# Minibinder variants against a Single Cache domain-containing protein

The target is a Single Cache domain-containing protein from Pseudomonadota.

Target sequence: MKMIATAAALCLGLAATAAHANEPTAKDAIAMAERGATVIKTKGKAEMMRLINAKDPSFVQGSLYVDLRDVKTGIVLAHPYNPSIVGKDLTDVPDANGKKYRREIIELAAAKGKGWVDYQYKNPTTGKIEPKTTYILLVDDVVLEAGIYKK

Starting minibinder: SMDPEPEYYDLWWQADRALRRARLIRAGESSSEIPPGETIKDIKKELKRLLKQAKKTLKKLKKAGKDDDDDGVKMYQELIKYAKDALKEIS

Predicted complex (target, then binder):
């Protein structure tokens, strides 16, 4: 009984550690957004859009990915998993809980240039709408958005 | 086979753009966004069509066994509320 319980606890601990090691972190989201800022500053907005559309591994890694939004118009410029929203201003479209999080993203970007916004969004690895926290980063006229899904 | 998310965003966007055109027409403002000759009556008809489409999808979700806790059901309920509020505003 104790040996089995100890083995189970170690297995659960190892499984939990492995799951956490494989899950993207807030630091990973910031790093990905900053990498995108460098691309925009050195190669331009169109190159960043191309990389996202191509699902380049630098910017699309399972549930951690970058999308782009125009800060003035609210138009979605690129999204690796949801092409149907590209070209649309969805600023006041709420999430499943009624939150107009895109308005919050734009306002935060305009006021502070960066920060975190929480909302509900489809997780591309599960296909389900899940709680997400997204790092937003303003570069020139675009907002880089890179988020992590919370358990 | 049916993924309601692309339809949801498209219908919301169409409703939002229609409401904006109605507000411009009522303010007496010209805009390239307004098709030549479009009236408030035309926009009401468009919003009613969008509302009917959203209700149809909500009905399909309910028939498939989804309840009010389902994320798709919640999204369509919000869209329906938005379209109804838009119709009320431009009435």
């Amino acid at each position: 009984m104790k040996m089995i319980a100890t083995a189970a606890a170690l297995c659960l601990g190892l499984a939990a550690t492995a799951a956490h090691a494989n899950e993207p972190t807030a630091k990973d989201a910031i790093a990905m957004a900053e990498r995108g800022a460098t691309v925009i500053k050195t190669k331009g907005k169109a190159e960043m859009m191309r990389l996202i559309n191509a699902k380049d591994p630098s910017f699309v890694q399972g549930s951690l990915y970058v999308d782009l939004r125009d800060v003035k118009t609210g138009i979605v410029l690129a999204h690796p998993y949801n092409p149907s929203i590209v070209g649309k201003d969805l600023t006041d479209v709420p999430d499943a809980n009624g939150k107009k999080y895109r308005r919050e993203i734009i306002e935060l970007a305009a006021a502070k240039g960066k920060g975190w916004v929480d909302y509900q969004y489809k997780n591309p690895t599960t296909g389900k709408i899940e709680p997400k926290t997204t790092y937003i980063l303003l570069v020139d006229d675009v907002v880089l958005e890179a988020g992590i899904y919370k358990k | 086979s049916m993924d309601p998310e692309p339809e949801y965003y498209d219908l919301w966007w169409q409703a939002d753009r229609a409401l904006r055109r109605a507000r411009l027409i009522r303010a007496g403002e010209s805009s390239s966004e307004i098709p030549p000759g479009e009236t408030i009556k035309d926009i009401k008809k468009e919003l009613k069509r969008l509302l009917k489409q959203a209700k149809k999808t909500l009905k399909k979700l309910k028939k498939a066994g989804k309840d009010d806790d389902d994320d798709g059901v919640k999204m369509y309920q919000e869209l329906i509320k938005y379209a109804k509020d838009a119709l009320k505003e431009i009435s």

Nothing here is measured; all structures and effects on binding are computed predictions.

## W13Y/D71P

Our model suggests that W13Y/D71P enhances recognition of the target, and this mutant becomes the template for further mutations. On binder helix 1, Y13 lies against target K88 and L90, as tryptophan does. On helix 3, P71 keeps aspartate's contact with target I129, while binder K74 gains one with target A96. Removing a charge beside isoleucine may help, but neither mutation is tested alone.

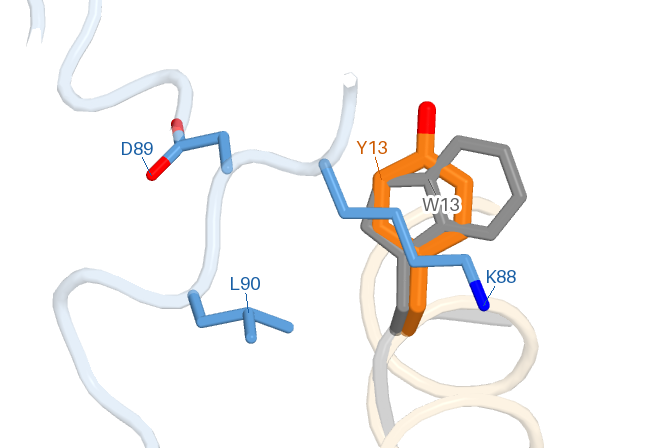
W13Y beside target K88, D89 and L90, with the old side chain gray, the new one orange and target residues blue. Only one of the repeated predictions is pictured each time, with dashes for its possible hydrogen bonds; the text follows the consensus of the predictions, so the two can differ.

## D3E/P71I

With D3E/P71I in place, predicted binding falls, so the template stands. Its loop residue D3 forms a salt bridge with target K122, and P71 meets target I129. The mutations conserve charge and nonpolar character, respectively, so length or backbone shape may matter. The mutant cannot be placed reliably, leaving the cause open.

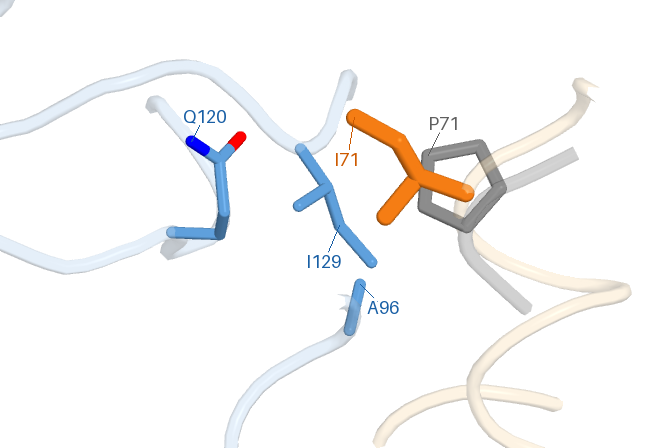
P71I near target A96, Q120 and I129.

## D3E/E5R/R20E

Following D3E/E5R/R20E, the modelled complex shows greatly impaired binding and has no dependable arrangement. In the template, D3 and helix 1 residue E5 both pair with target K122, while R20 makes no consistent contact. Arginine at position 5 could turn attraction into repulsion, although the other mutations may contribute.

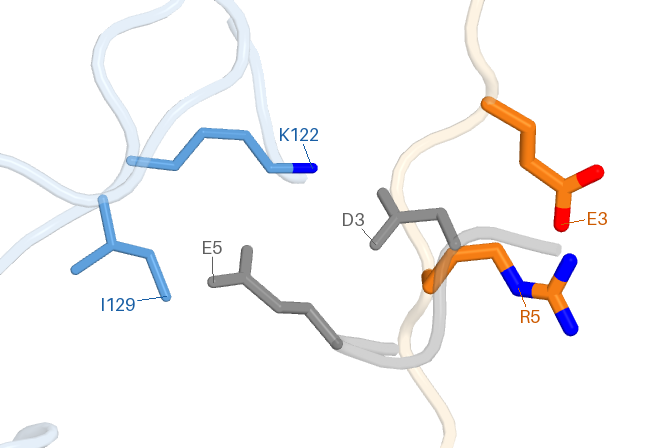
E5R and D3E, overlaid on the template's pose, beside target K122 and I129.

## E5K

Our model suggests that E5K strongly hinders recognition. This single mutation removes a glutamate that both rests against target K122 and pairs with its charge. The new contacts are uncertain, but repulsion between two lysines is a reasonable inference.

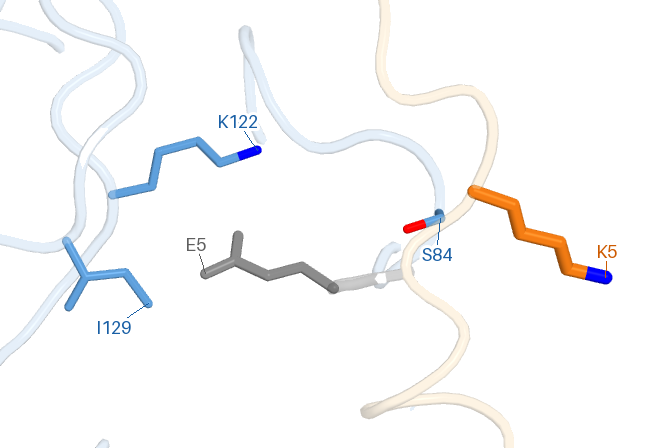
E5K, overlaid on the template's pose, near target S84, K122 and I129.

## W12Y/P71M

With W12Y/P71M in place, computed binding falls sharply, and no trustworthy pose emerges. Template W12, on helix 1, covers target V93 and P94, while P71 touches target I129. Tyrosine offers less nonpolar surface than tryptophan, and methionine lacks proline's rigidity; either change could be costly.

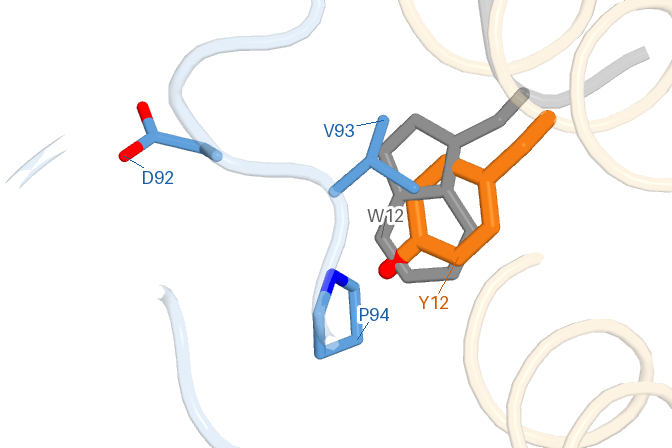
W12Y beside target D92, V93 and P94.

## M75V

Following M75V, the complex is predicted to bind less well. Template M75 reaches from helix 3 to target A96 and I129. Valine is shorter and less suited to a helix, so it may fail to span them, though the mutant's placement is too uncertain to tell.

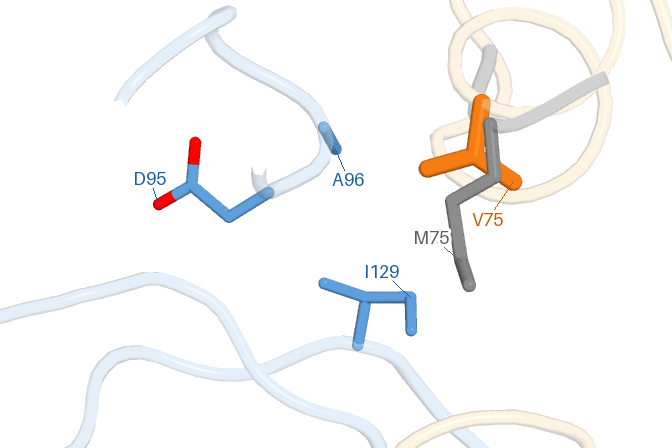
M75V near target D95, A96 and I129.

## G72L

Our model suggests that G72L greatly enhances recognition, and this mutant becomes the template. Glycine on helix 3 only grazes target I129, whereas leucine sits against it. Added hydrophobic burial is the likely benefit, perhaps with a steadier helix. Binder K74 also trades its contact with target A96 for a hydrogen bond to target N97.

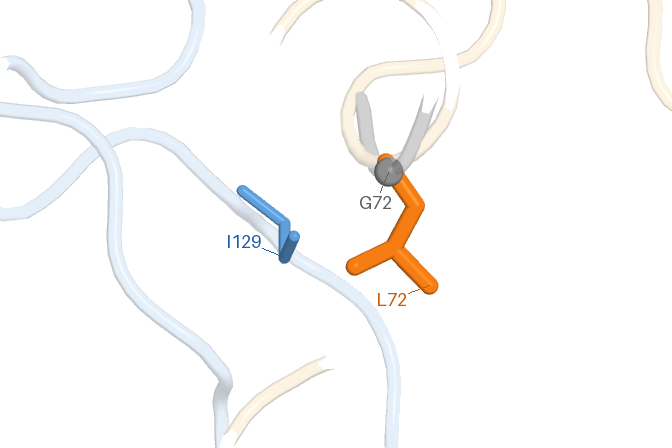
G72L beside target I129.

## D16M/E78S

With D16M/E78S in place, predicted binding stays about level, and neither mutation is kept. Neither original acid engages the target consistently. Binder M16 now reaches target V93, and S78 brushes target P94, but these added contacts bring no evident net benefit.

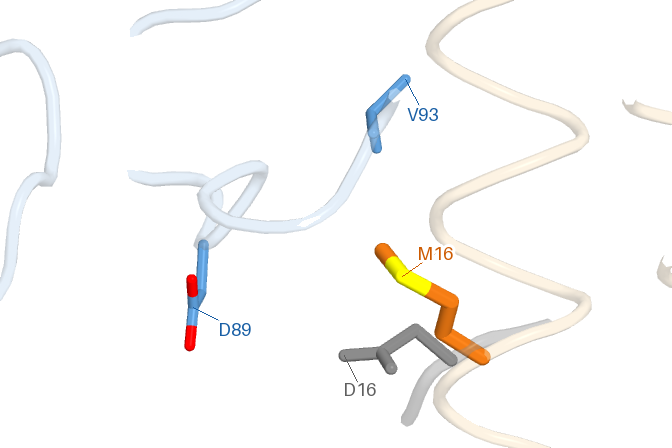
D16M near target D89 and V93.

## W12M

Following W12M, the modelled complex shows severely impaired binding. Methionine still meets target V93 and P94, but binder Y9 loses target L90 and V93, and binder D10 loses its salt bridge to target K88. Binder D16 also approaches the like charge of target D92, although E5 gains a bridge to target K122. Tryptophan's broad, rigid ring may set how helix 1 sits.

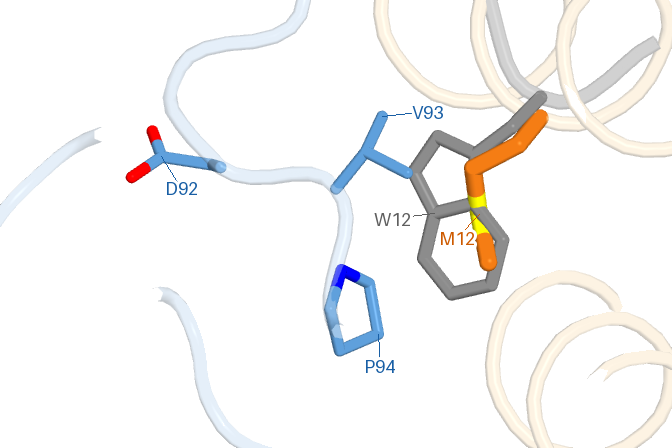
W12M beside target D92, V93 and P94.

## Y13D

Our model suggests that Y13D strongly hinders recognition. Tyrosine spans target K88, D89 and L90; aspartate retains only K88. The binder also loses its Y9, D10 and K74 links to target V93, K88 and N97, respectively, while E5 gains a bridge to target K122. A short acid probably covers this patch poorly and may be repelled by target D89.

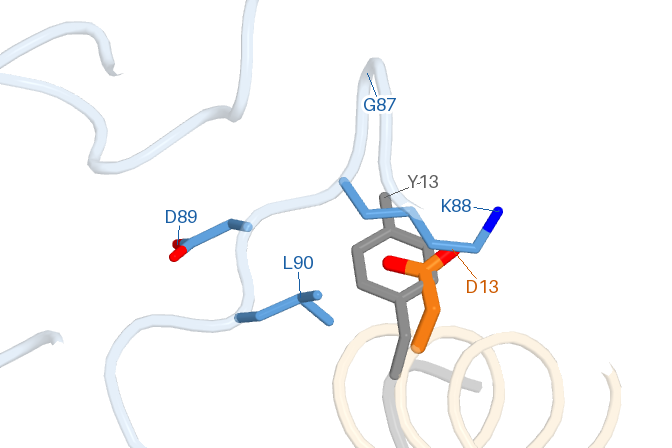
Y13D near target G87, K88, D89 and L90.

## Y9L/D10L/Y13W

With Y9L/D10L/Y13W in place, predicted binding rises, and all three mutations enter the template. Binder Y9 contacts target I85, L90, V93 and Y121, whereas L9 keeps only I85. L10 gives up the salt bridge to target K88 and scarcely reaches it. The restored W13 covers target K88 and L90 but not D89, and binder E5 gains target I129. Contacts are mostly lost, so they do not readily explain the improvement.

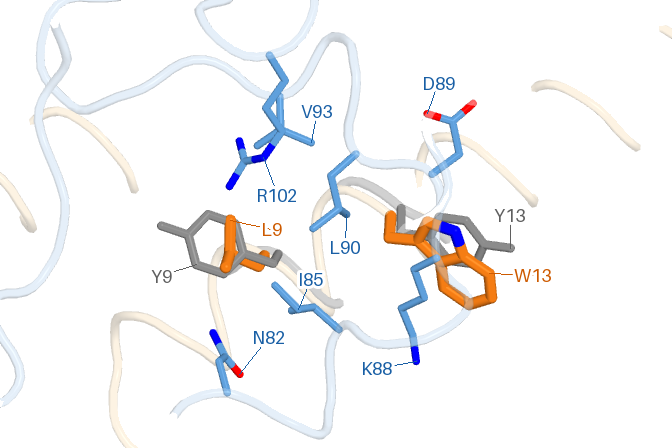
Y9L and Y13W among target N82, I85, K88, D89, L90, V93 and R102.

## Y8L/A27S

Following Y8L/A27S, the complex shows weaker computed binding. Binder Y8, on helix 1, lies against target V93 and hydrogen bonds to the backbone of target P94; leucine does neither. Binder D3, E5 and K74 lose their links to target K122, I129 and N97, respectively, while M75 gains target D95. Position 27 has no steady contact in either form, making Y8L the likelier cause.

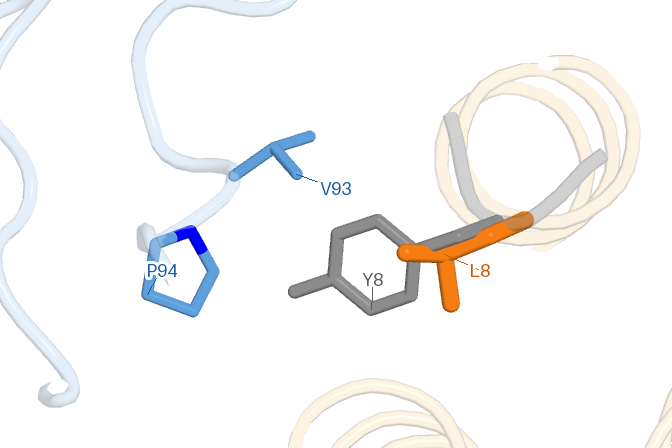
Y8L beside target V93 and P94.

## E5V/W13G/K74H

Our model suggests that E5V/W13G/K74H severely hinders recognition. V5 keeps target K122 but loses I129. G13 only skims the target where tryptophan covers K88 and L90, and H74 exchanges the hydrogen bond to target N97 for a glancing contact with A96. Binder L72 also leaves target I129. A new hydrogen bond from binder R17 to the backbone of target D89 apparently cannot offset these combined losses.

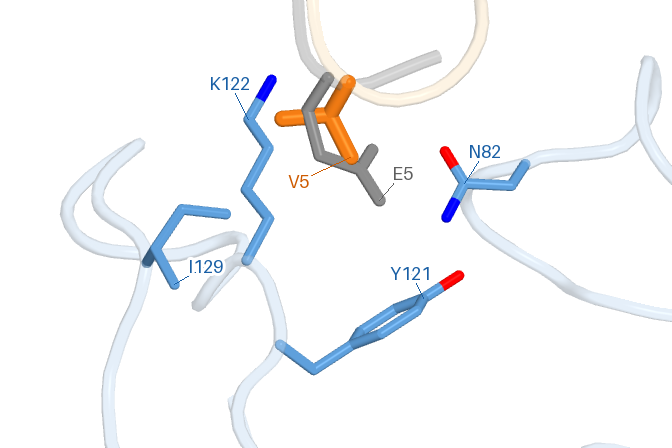
E5V near target N82, Y121, K122 and I129.

## Y8F/L72K

With Y8F/L72K in place, expected binding drops steeply. F8 retains target V93 but lacks the hydroxyl that bonds to the P94 backbone. K72 still meets target I129, bringing a charge to a nonpolar contact, and binder E5 loses that same partner. Either mutation could account for the drop.

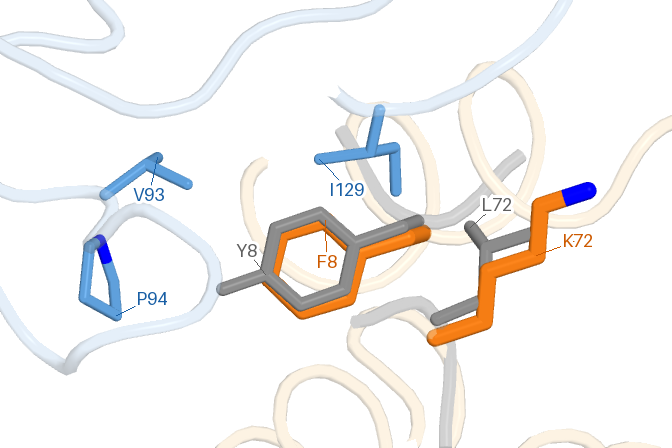
Y8F and L72K with target V93, P94 and I129.

## E5L/W12M/W13Y

Following E5L/W12M/W13Y, the modelled complex binds far more weakly, and its geometry is unresolved. The template's E5 meets target K122 and I129, W12 meets V93 and P94, and W13 meets K88 and L90. W12M alone is very costly in an earlier template, making it a suspect here alongside the lost acid.

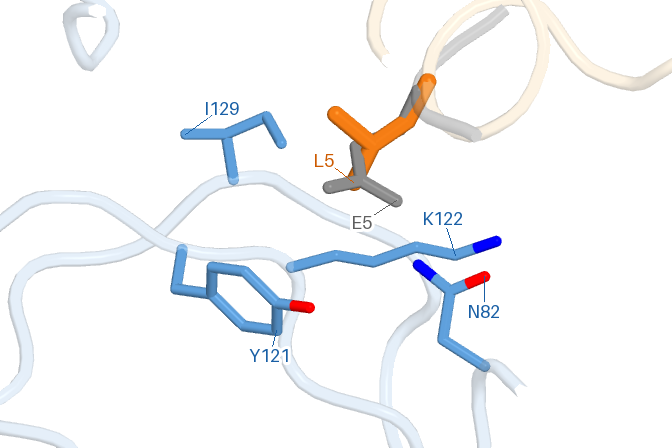
E5L, overlaid on the template's pose, near target N82, Y121, K122 and I129.

## D3L/L72M

Our model suggests that D3L/L72M hinders recognition. L3 cannot form the salt bridge to target K122 and hardly contacts it. M72 stays against target I129, though binder E5 loses that contact. The missing charge pair is a plausible cause, but methionine's effect is not separated from it.

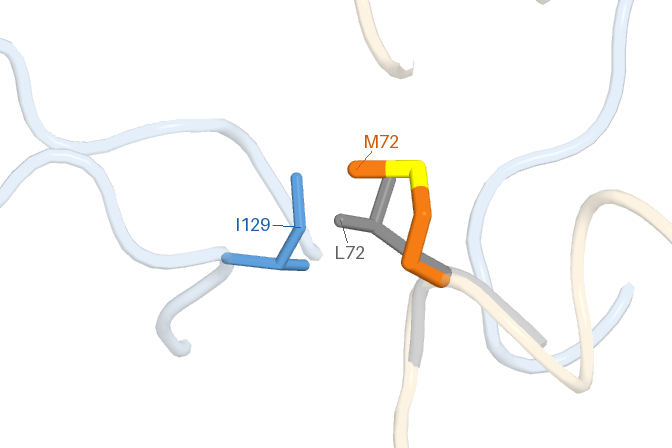
L72M beside target I129.

## Y8L/L9Y/W13Y

With Y8L/L9Y/W13Y in place, predicted binding falls. L8 again lets go of target V93 and P94. Y9 adds target L90 to I85, while Y13 keeps only target K88. As in Y8L/A27S, binder D3, E5 and K74 lose links and M75 gains target D95, suggesting that Y8 helps position the binder. Here E5 also gains a bridge to target K122.

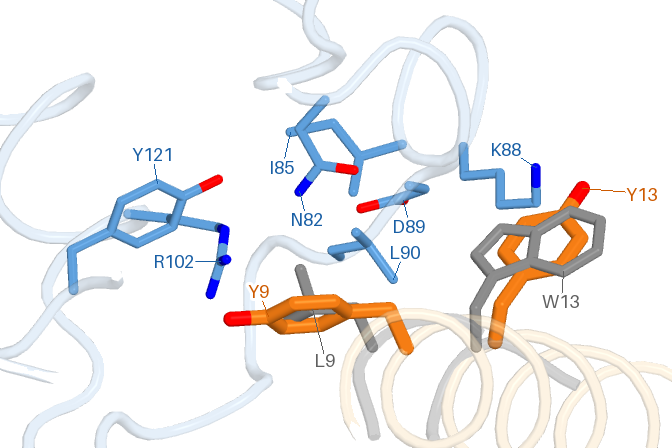
L9Y and W13Y among target N82, I85, K88, D89, L90, R102 and Y121.

## E5L/L9Y/W13Y

Following E5L/L9Y/W13Y, the complex shows much weaker computed binding. Y9 adds target L90 and Y13 adds target D89, but L5 retains only target K122. Binder D3 loses its salt bridge, and M75 loses target I129. The previous mutant shares both tyrosines and suffers less, which points toward E5L without isolating it.

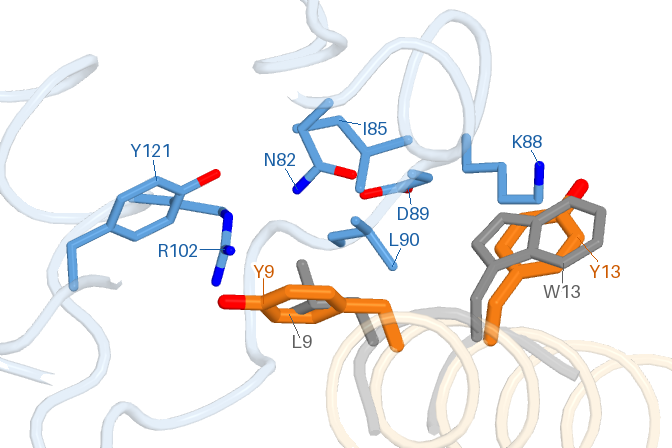
L9Y and W13Y in this mutant, with target N82, I85, K88, D89, L90, R102 and Y121.

## Y9L/D10L/D71P/G72L

The best design is the template left by Y9L/D10L/Y13W, and it is predicted to bind far better than the start, with a confidently modelled interface. It also carries D71P and G72L, and position 13 is back to tryptophan.

Final sequence: SMDPEPEYLLLWWQADRALRRARLIRAGESSSEIPPGETIKDIKKELKRLLKQAKKTLKKLKKAGKDDDDPLVKMYQELIKYAKDALKEIS

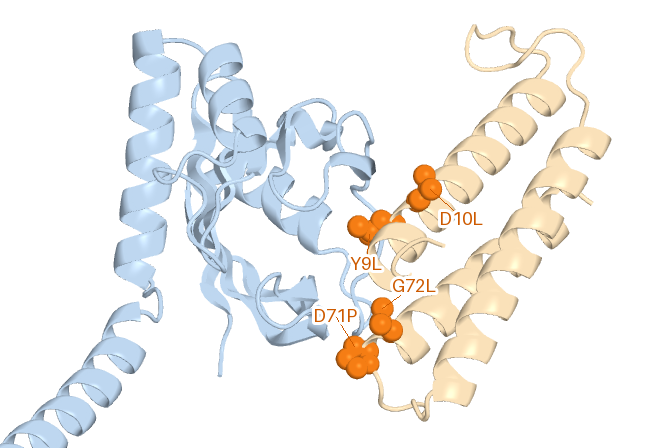
The final complex, with the target pale blue, the binder pale orange and side chains that differ from the start as orange spheres.

On binder helix 1, the predictions favor aromatic side chains: Y8 and W12 over target V93 and P94, with Y8's hydroxyl reaching the backbone, and tryptophan or tyrosine at 13 over target K88 and L90. Leucines at 9 and 10 are supported only together with W13. Acids at binder positions 3 and 5 suit target K122.

On helix 3, they favor nonpolar P71, L72 and M75 around target I129, with the clearest gain from L72, and K74 within hydrogen-bonding reach of target N97. They argue against a positive charge at 5, a smaller residue at 12, an acid at 13 and valine at 75. On the weaker evidence of combined mutations, they also discourage removing either acid near target K122, replacing Y8 or putting a charge at 72.